Design review of a minibinder against the bacterial lineage-specific thermal regulator protein

Target, lineage-specific thermal regulator protein: MDIKRNEDIPLSDNNPQSNSRVLRGTLNMLIMRVVRDSPTHGYGIMKQIEAESGDVLKLEEGSLYPALHRLEKEGLLTSEWRQSESNRRAKFYHLTQTGSTALIAEIANWDVVSAAVNRVVQA

Starting binder: MSKREQLRQLFEGFQRAVRQIVESAEEARKRGEKSDDEIDAEAKKQIAAVTEEAKRRFREILAQ

A model of the two together, with the target as the first chain:
């Protein structure tokens, strides 16, 4: 399956699961990290996060696309419609210069917070 | 001062320092006197420094 070709096709997904402890606390940072290296469409962002995490992090489109829209509204991402290799239009996201600086700050904050959490858990 | 209060102050100070660095980078970007690469490199260097200091002080407070 070529995930780059179908990334912004909406899917009807009535999934009652809420895995916000994995997604909501870190999702913006993960999205920005993926698009930092190259413009990427929504499905590609999801698959790259899952692959790089060894499938420990699982994303749902119902969580991903609202985060993408918010990041774009806040000026941290921009997007453009492109024709994918499958001849379908897909929305490719780009990290803005403001987004690049925000990403650096988010990673730093996570570094400190995660160290604090680990100390409590492993004490 | 309690460990809890020390950790709270440390984290708040860290977040304020990072916010100030981000704001300075955006102000430099609006002024246009430096390239985006120069701005990003300086912000990255400054944020790394405050992050390592925060982590060092965090360890010190926990060792009390």
């Amino acid at each position: 399956m070529d995930i780059k070709r179908n990334e912004d096709i909406p899917l009807s997904d009535n999934n009652p699961q809420s895995n916000s402890r994995v997604l909501r606390g870190t999702l913006n940072m993960l999205i920005m990290r993926v698009v930092r290296d190259s413009p990427t469409h929504g499905y590609g962002i999801m698959k790259q996060i899952e692959a790089e995490s060894g499938d420990v992090l699982k994303l749902e489109e119902g969580s991903l696309y609202p985060a993408l829209h918010r990041l774009e509204k806040e000026g941290l991402l921009t997007s453009e419609w492109r024709q994918s290799e499958s001849n379908r239009r897909a929305k490719f996201y780009h990290l803005t210069q403001t987004g690049s600086t925000a990403l650096i700050a988010e990673i730093a904050n996570w570094d400190v917070v995660s160290a604090a959490v680990n100390r409590v858990v492993q004490a | 001062m309690s460990k809890r209060e020390q950790l709270r102050q440390l984290f708040e100070g860290f977040q304020r320092a990072v916010r100030q660095i981000v704001e300075s980078a955006e102000e430099a970007r609006k002024r246009g006197e430096k390239s985006d690469d120069e701005i990003d490199a300086e912000a990255k260097k400054q944020i790394a420094a405050v992050t390592e200091e925060a982590k060092r002080r965090f360890r010190e407070i926990l060792a009390q």

Nothing here was measured; every structure and every effect on binding was predicted.

Step 1. R29L replaced an arginine in the binder's first helix with leucine. The starting design had no reliable placement on the target, so the contacts of Arg29 were unknown. Our model suggested that the substitution hindered recognition of the target. The variant could not be placed reliably either, leaving no contacts to explain the result. The starting design remained the running best.

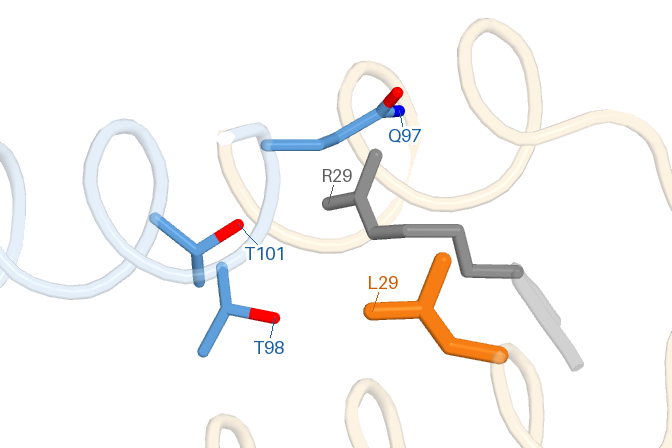
R29L is shown with target Gln97, Thr98 and Thr101, the old side chain in gray, the new one in orange and the target's residues in blue. Dashes in these pictures mark polar contacts in a single prediction; a bond that most other predictions lack is treated as absent in the text.

Step 2. F11Y and R29L were made together in the first helix, where neither old residue had assignable contacts. Applied to the running best, the pair was predicted to be roughly binding-neutral, and it was not kept. The binder did, however, adopt a defined position: Tyr11 hydrogen-bonded to target Asn109 and packed against target Val112 and Val113, while Leu29 met target Gln97. Since R29L alone had been unfavorable, the tyrosine probably offset its cost.

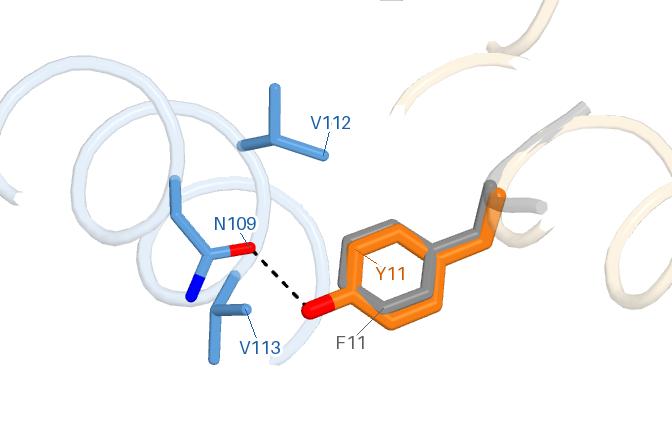
F11Y is shown with target Asn109, Val112 and Val113.

Step 3. R29Q put a neutral amide in the first helix, and I47W put a bulky aromatic group in the second. The partners of both old residues were unknown. After these substitutions, the binder was expected to bind more loosely, and both were dropped. No dependable binding arrangement emerged, so contacts could not show which change was responsible.

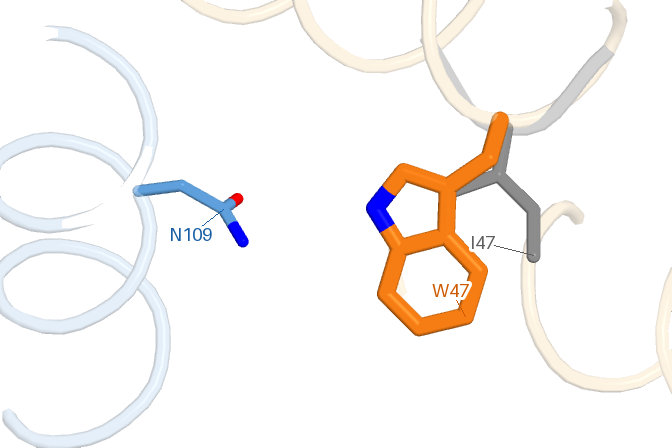
I47W is shown with target Asn109, with the old binder laid onto the new pose.

Step 4. E26N and R29T exchanged two charged residues of the first helix, neither with known contacts, for shorter, neutral polar ones. Our model suggested that the pair enhanced recognition of the target, and this design became the running best. The binder now sat in a defined position, with Thr29 against target Gln97 and Asn26 grazing target Thr98 and Thr101. Compact polar side chains plausibly suited this uncharged polar patch, although the gain could not be assigned to either substitution alone.

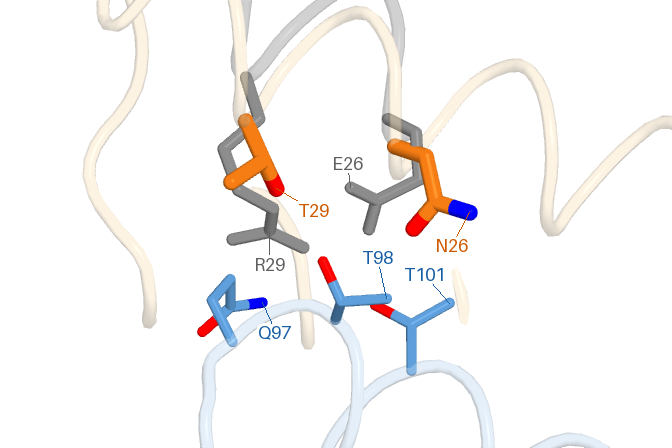
R29T and E26N are shown with target Gln97, Thr98 and Thr101.

Step 5. D36P and K44E altered the second helix, where Asp36 had rested on target Gln97 and Lys44 on target Ile104. Applied to the running best, they left predicted binding about the same and were not carried forward. Pro36 only brushed Gln97, while Glu44 still packed against Ile104. The charge reversal may have been tolerated because an isoleucine contact relies on the hydrocarbon stem that lysine and glutamate both provide.

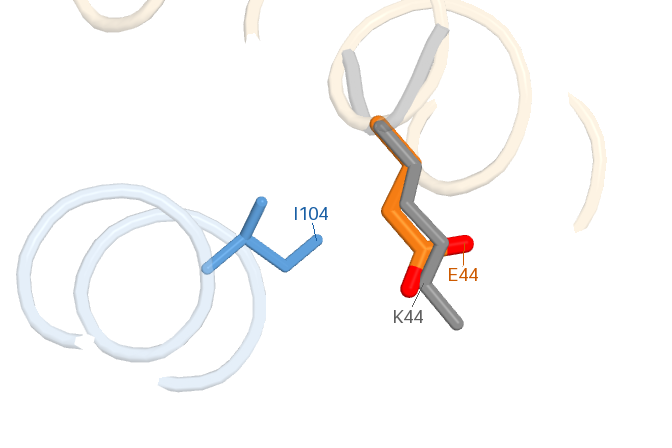
K44E is shown with target Ile104.

Step 6. F11R and F58V removed an aromatic ring from each helix. Phe11 had packed against target Val112, and Phe58 against target Ala116 and Arg119. After the substitutions, the binder was predicted to bind more loosely, and the running best stood. The variant had no dependable position on the target. A charged arginine probably suited the nonpolar Val112 poorly, though the shorter side chain at binder position 58 may also have contributed.

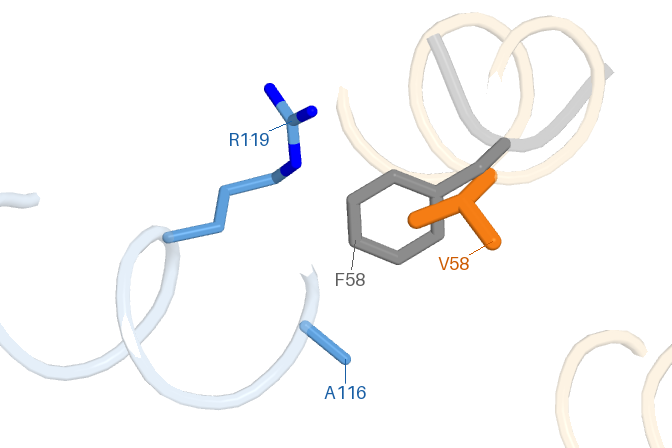
F58V is shown with target Ala116 and Arg119.

Step 7. N26I replaced the first-helix asparagine that had grazed target Thr98 and Thr101, and L62E replaced the leucine late in the second helix that had leaned on target Arg119. Our model suggested that the pair hindered recognition, so it was discarded. Glutamate can in principle pair with arginine, but the variant could not be placed well enough to show such a salt bridge or to explain the loss.

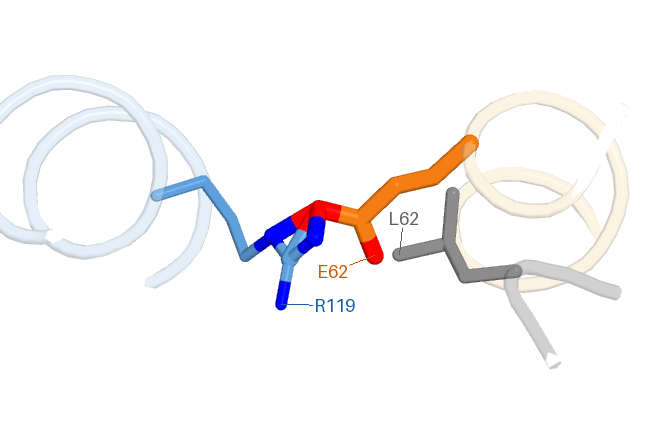
L62E is shown with target Arg119.

Step 8. N26S and D40A shortened a side chain in each helix. Asn26 had only light contact with target Thr98 and Thr101, whereas Asp40 had hydrogen-bonded to target Gln97 and Ser100 and packed against target Ile104. Applied to the running best, the pair was predicted to disfavor binding and was not kept. The binder lost its defined placement. Alanine cannot make side-chain hydrogen bonds, which made D40A the likelier cause, though it was not tested alone.

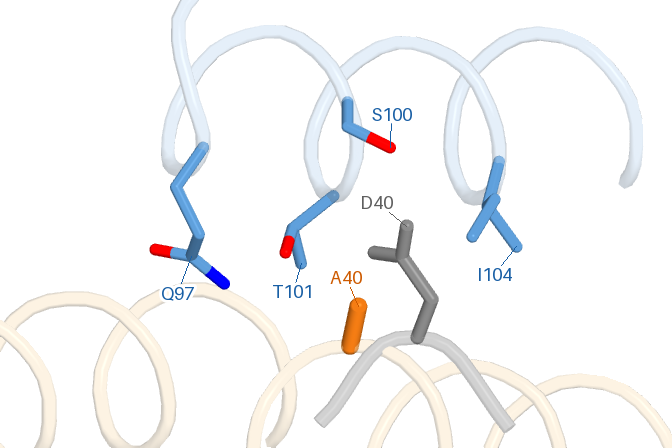
D40A is shown with target Gln97, Ser100, Thr101 and Ile104.

Step 9. F14L was combined with D36S. In the first helix, Phe14 had lain across target Ala108, Asn109 and Val112; in the second, Asp36 had touched target Gln97. After these substitutions, the binder was expected to bind far more loosely, and neither was retained. No reliable complex remained. Leucine may have been unable to cover the surface spanned by the broad phenyl ring, but a contribution from D36S could not be excluded.

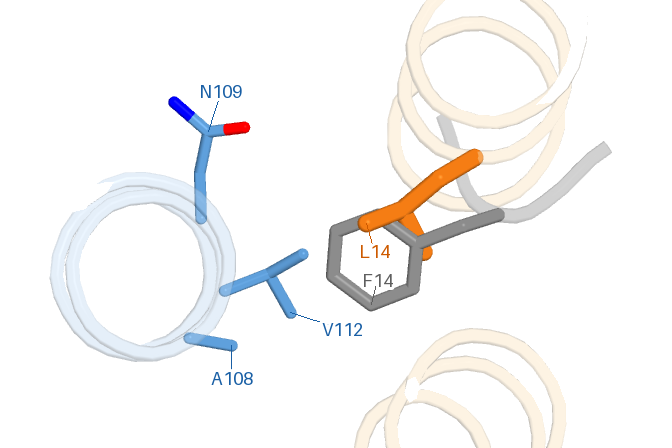
F14L is shown with target Ala108, Asn109 and Val112.

Step 10. T29L replaced the first-helix threonine that had rested against target Gln97. Our model suggested that this substitution hindered recognition of the target, so Thr29 stayed. The variant's position on the target became uncertain. As in step 1, leucine fared worse than the residue it replaced, perhaps because a wholly nonpolar side chain was a poor match for the polar surroundings of Gln97.

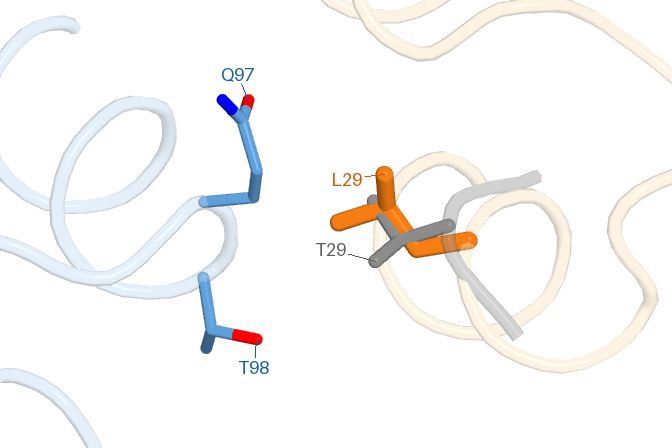
T29L is shown with target Gln97 and Thr98.

Step 11. V18M lengthened the first-helix residue that had packed against target Ala105, and D40N neutralized the aspartate that had hydrogen-bonded to target Gln97 and Ser100. Applied to the running best, the pair was computed to disfavor binding and was dropped. Met18 still met Ala105, but Asn40 lost the hydrogen bonds and merely skimmed the target, and binder Thr29 came away from Gln97. A new hydrogen bond from binder Asn26 to target Thr98 apparently did not compensate. Losing the carboxylate was a plausible cause, as was crowding by methionine.

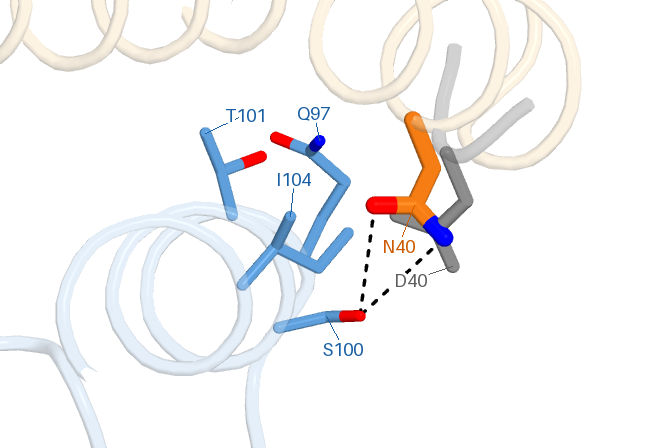
D40N is shown with target Gln97, Ser100, Thr101 and Ile104.

Step 12. F11Y added a hydroxyl to the first-helix ring that had packed against target Val112. After this substitution, the binder was predicted to bind more tightly, and it became the running best. Tyr11 kept the Val112 contact, reached target Val113 and hydrogen-bonded to target Asn109. Meanwhile, binder Phe58 shifted from target Ala116 and Arg119 to Val112. Tyrosine probably suited this mixed surface because its ring covered the valines while its hydroxyl could engage a polar partner, consistent with step 2.

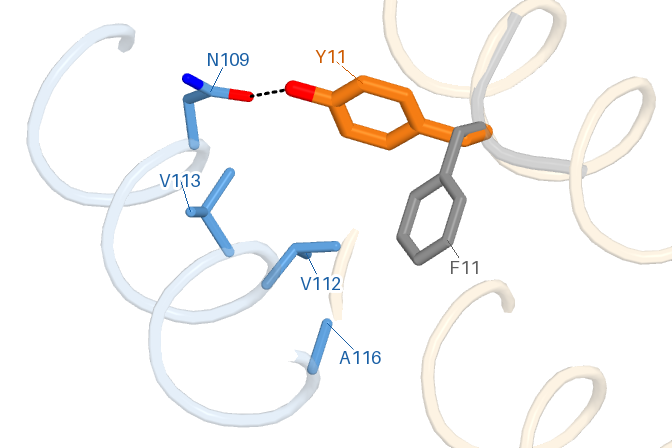
F11Y is shown with target Asn109, Val112, Val113 and Ala116.

Step 13. F58M and L62A changed the end of the second helix, where Phe58 had contacted target Val112 and Leu62 target Arg119. Our model suggested that the pair enhanced recognition, and both substitutions entered the running best. Met58 held on to Val112, Ala62 scarcely reached Arg119, and binder Thr51 gained packing against target Asp111. Less bulk here may have let the helix settle more closely, though the separate effects were unknown.

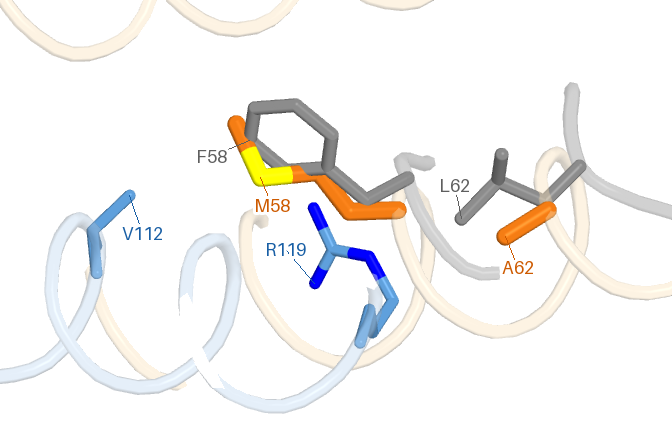
F58M and L62A are shown with target Val112 and Arg119.

Step 14. T29L was made in the updated binder, in which Thr29 still lay against target Gln97. Applied to the running best, it was predicted to disfavor binding and was not kept. Leu29 preserved the Gln97 contact, and binder Asn26 gained a hydrogen bond to target Thr101. However, binder Val22 and Ala25 lost their packing against Thr101, and binder Asp40 lost its hydrogen bond to Gln97. Fitting leucine into this polar patch seemed to disturb the neighboring contacts.

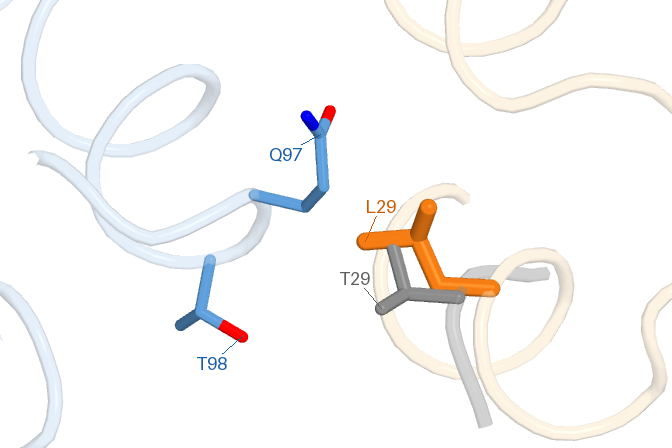
T29L is shown with target Gln97 and Thr98.

Step 15. E27A in the first helix and A48G in the second changed residues that had made no consistent contact with the target. After the substitutions, the binder was expected to bind more tightly, and it became the running best. Neither new residue made steady contact either, so the interface did not explain the gain. An indirect effect through charge or helix flexibility was possible, but could not be traced to either change.

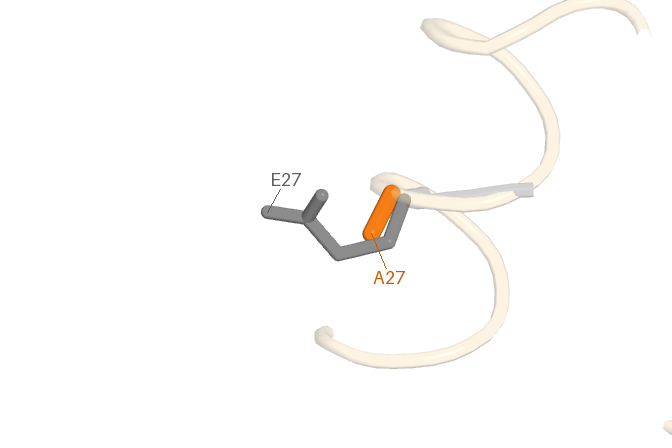
E27A is shown, with no target residue close enough to be drawn.

Step 16. N26R and D40N were made together. Asn26 had lightly touched target Thr98 and Thr101, and Asp40 had hydrogen-bonded to target Gln97 and Ser100. Our model suggested that the pair hindered recognition, and the running best stood. Arg26 packed against Thr98, while Asn40 kept the bond to Gln97 but lost the one to Ser100. Together with steps 8 and 11, this pointed to a preference for the carboxylate, a strong hydrogen-bond acceptor, although each variant carried another substitution.

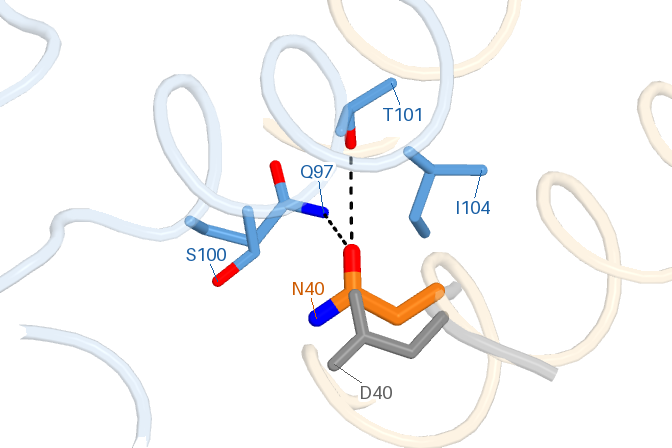
D40N is shown with target Gln97, Ser100, Thr101 and Ile104.

Step 17. A54T enlarged a second-helix residue that had no persistent contact with the target. Applied to the running best, it was predicted to be about binding-neutral and was not carried forward. Thr54 reached target Val112, which binder Tyr11, Phe14 and Met58 already contacted. Further packing there may have added little, or may have been offset by threonine's weaker tendency to form a helix.

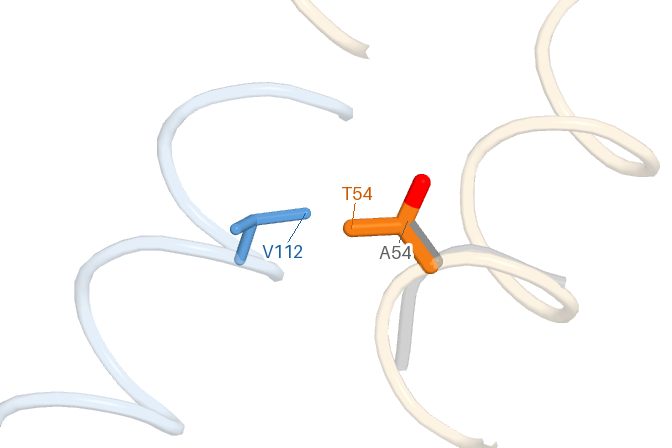
A54T is shown with target Val112.

Step 18. I39L and A43Y changed successive turns of the second helix. Ile39 had skimmed target Gln97 and Thr101, and Ala43 had just reached target Ile104. After these substitutions, the binder was predicted to bind far more loosely, and both were discarded. Leu39 packed against Gln97, while Tyr43 still only grazed Ile104. These contacts did not explain so large a loss, though the tyrosine ring may have been hard to accommodate in place of a methyl group.

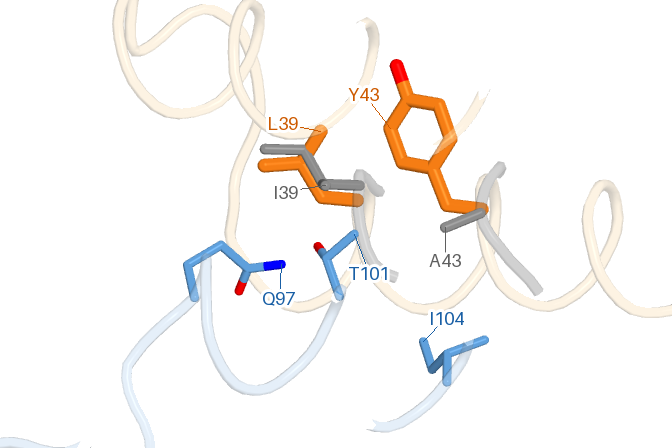
I39L and A43Y are shown with target Gln97, Thr101 and Ile104.

The best design overall came from step 15 and carried F11Y, E26N, E27A, R29T, A48G, F58M and L62A. It was predicted to bind far better than the starting design, and its interface was modelled with confidence.

Final binder: MSKREQLRQLYEGFQRAVRQIVESANAATKRGEKSDDEIDAEAKKQIGAVTEEAKRRMREIAAQ

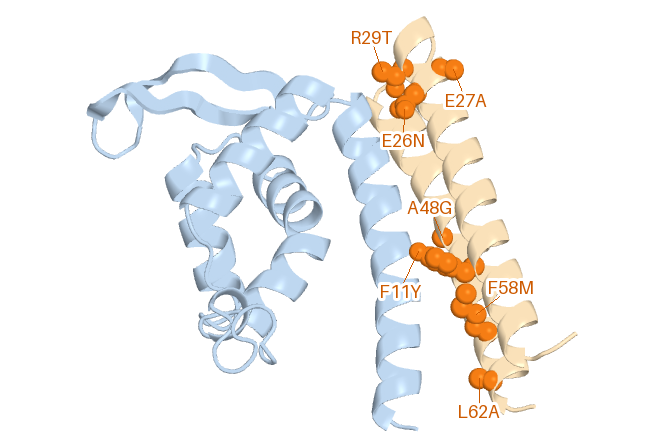
The whole final complex is shown with the target in pale blue, the binder in pale orange and the side chains that differ from the start as orange spheres.

The predictions favored a binder whose two helices covered the target's helical surface from Gln97 to Val113. Around target Ala108, Asn109, Val112 and Val113, they favored aromatic and nonpolar side chains: a tyrosine at binder position 11 for both packing and hydrogen bonding, Phe14 beside it, and a flexible Met58 paired with a small Ala62. Of these, only the tyrosine's benefit was shown by a single substitution.

In the middle of the site, compact nonpolar binder residues supplied most of the packing, with Val18 on target Ala105, Val22 and Ala25 on target Thr101, and Ile47 on target Ile104 and Ala105. Binder Lys44 also lay against Ile104. Target Asp111 met binder Thr51 and formed a salt bridge with binder Lys55, while the like charge of nearby binder Glu52 remained an untested liability. At the polar end, around target Gln97 and Ser100, the predictions favored short polar binder residues, particularly Thr29 and the hydrogen-bonding Asp40, accompanied by Asn26 and Asp36.

The clearest thing to avoid in the binder was leucine at position 29. Paired substitutions also argued, less directly, against replacing Asp40, removing the ring at position 11 or 14, or placing a bulky aromatic at position 43 or 47. An added contact did not by itself improve predicted binding; the favored designs preserved both the aromatic packing at one end of the site and the hydrogen bonds at the other.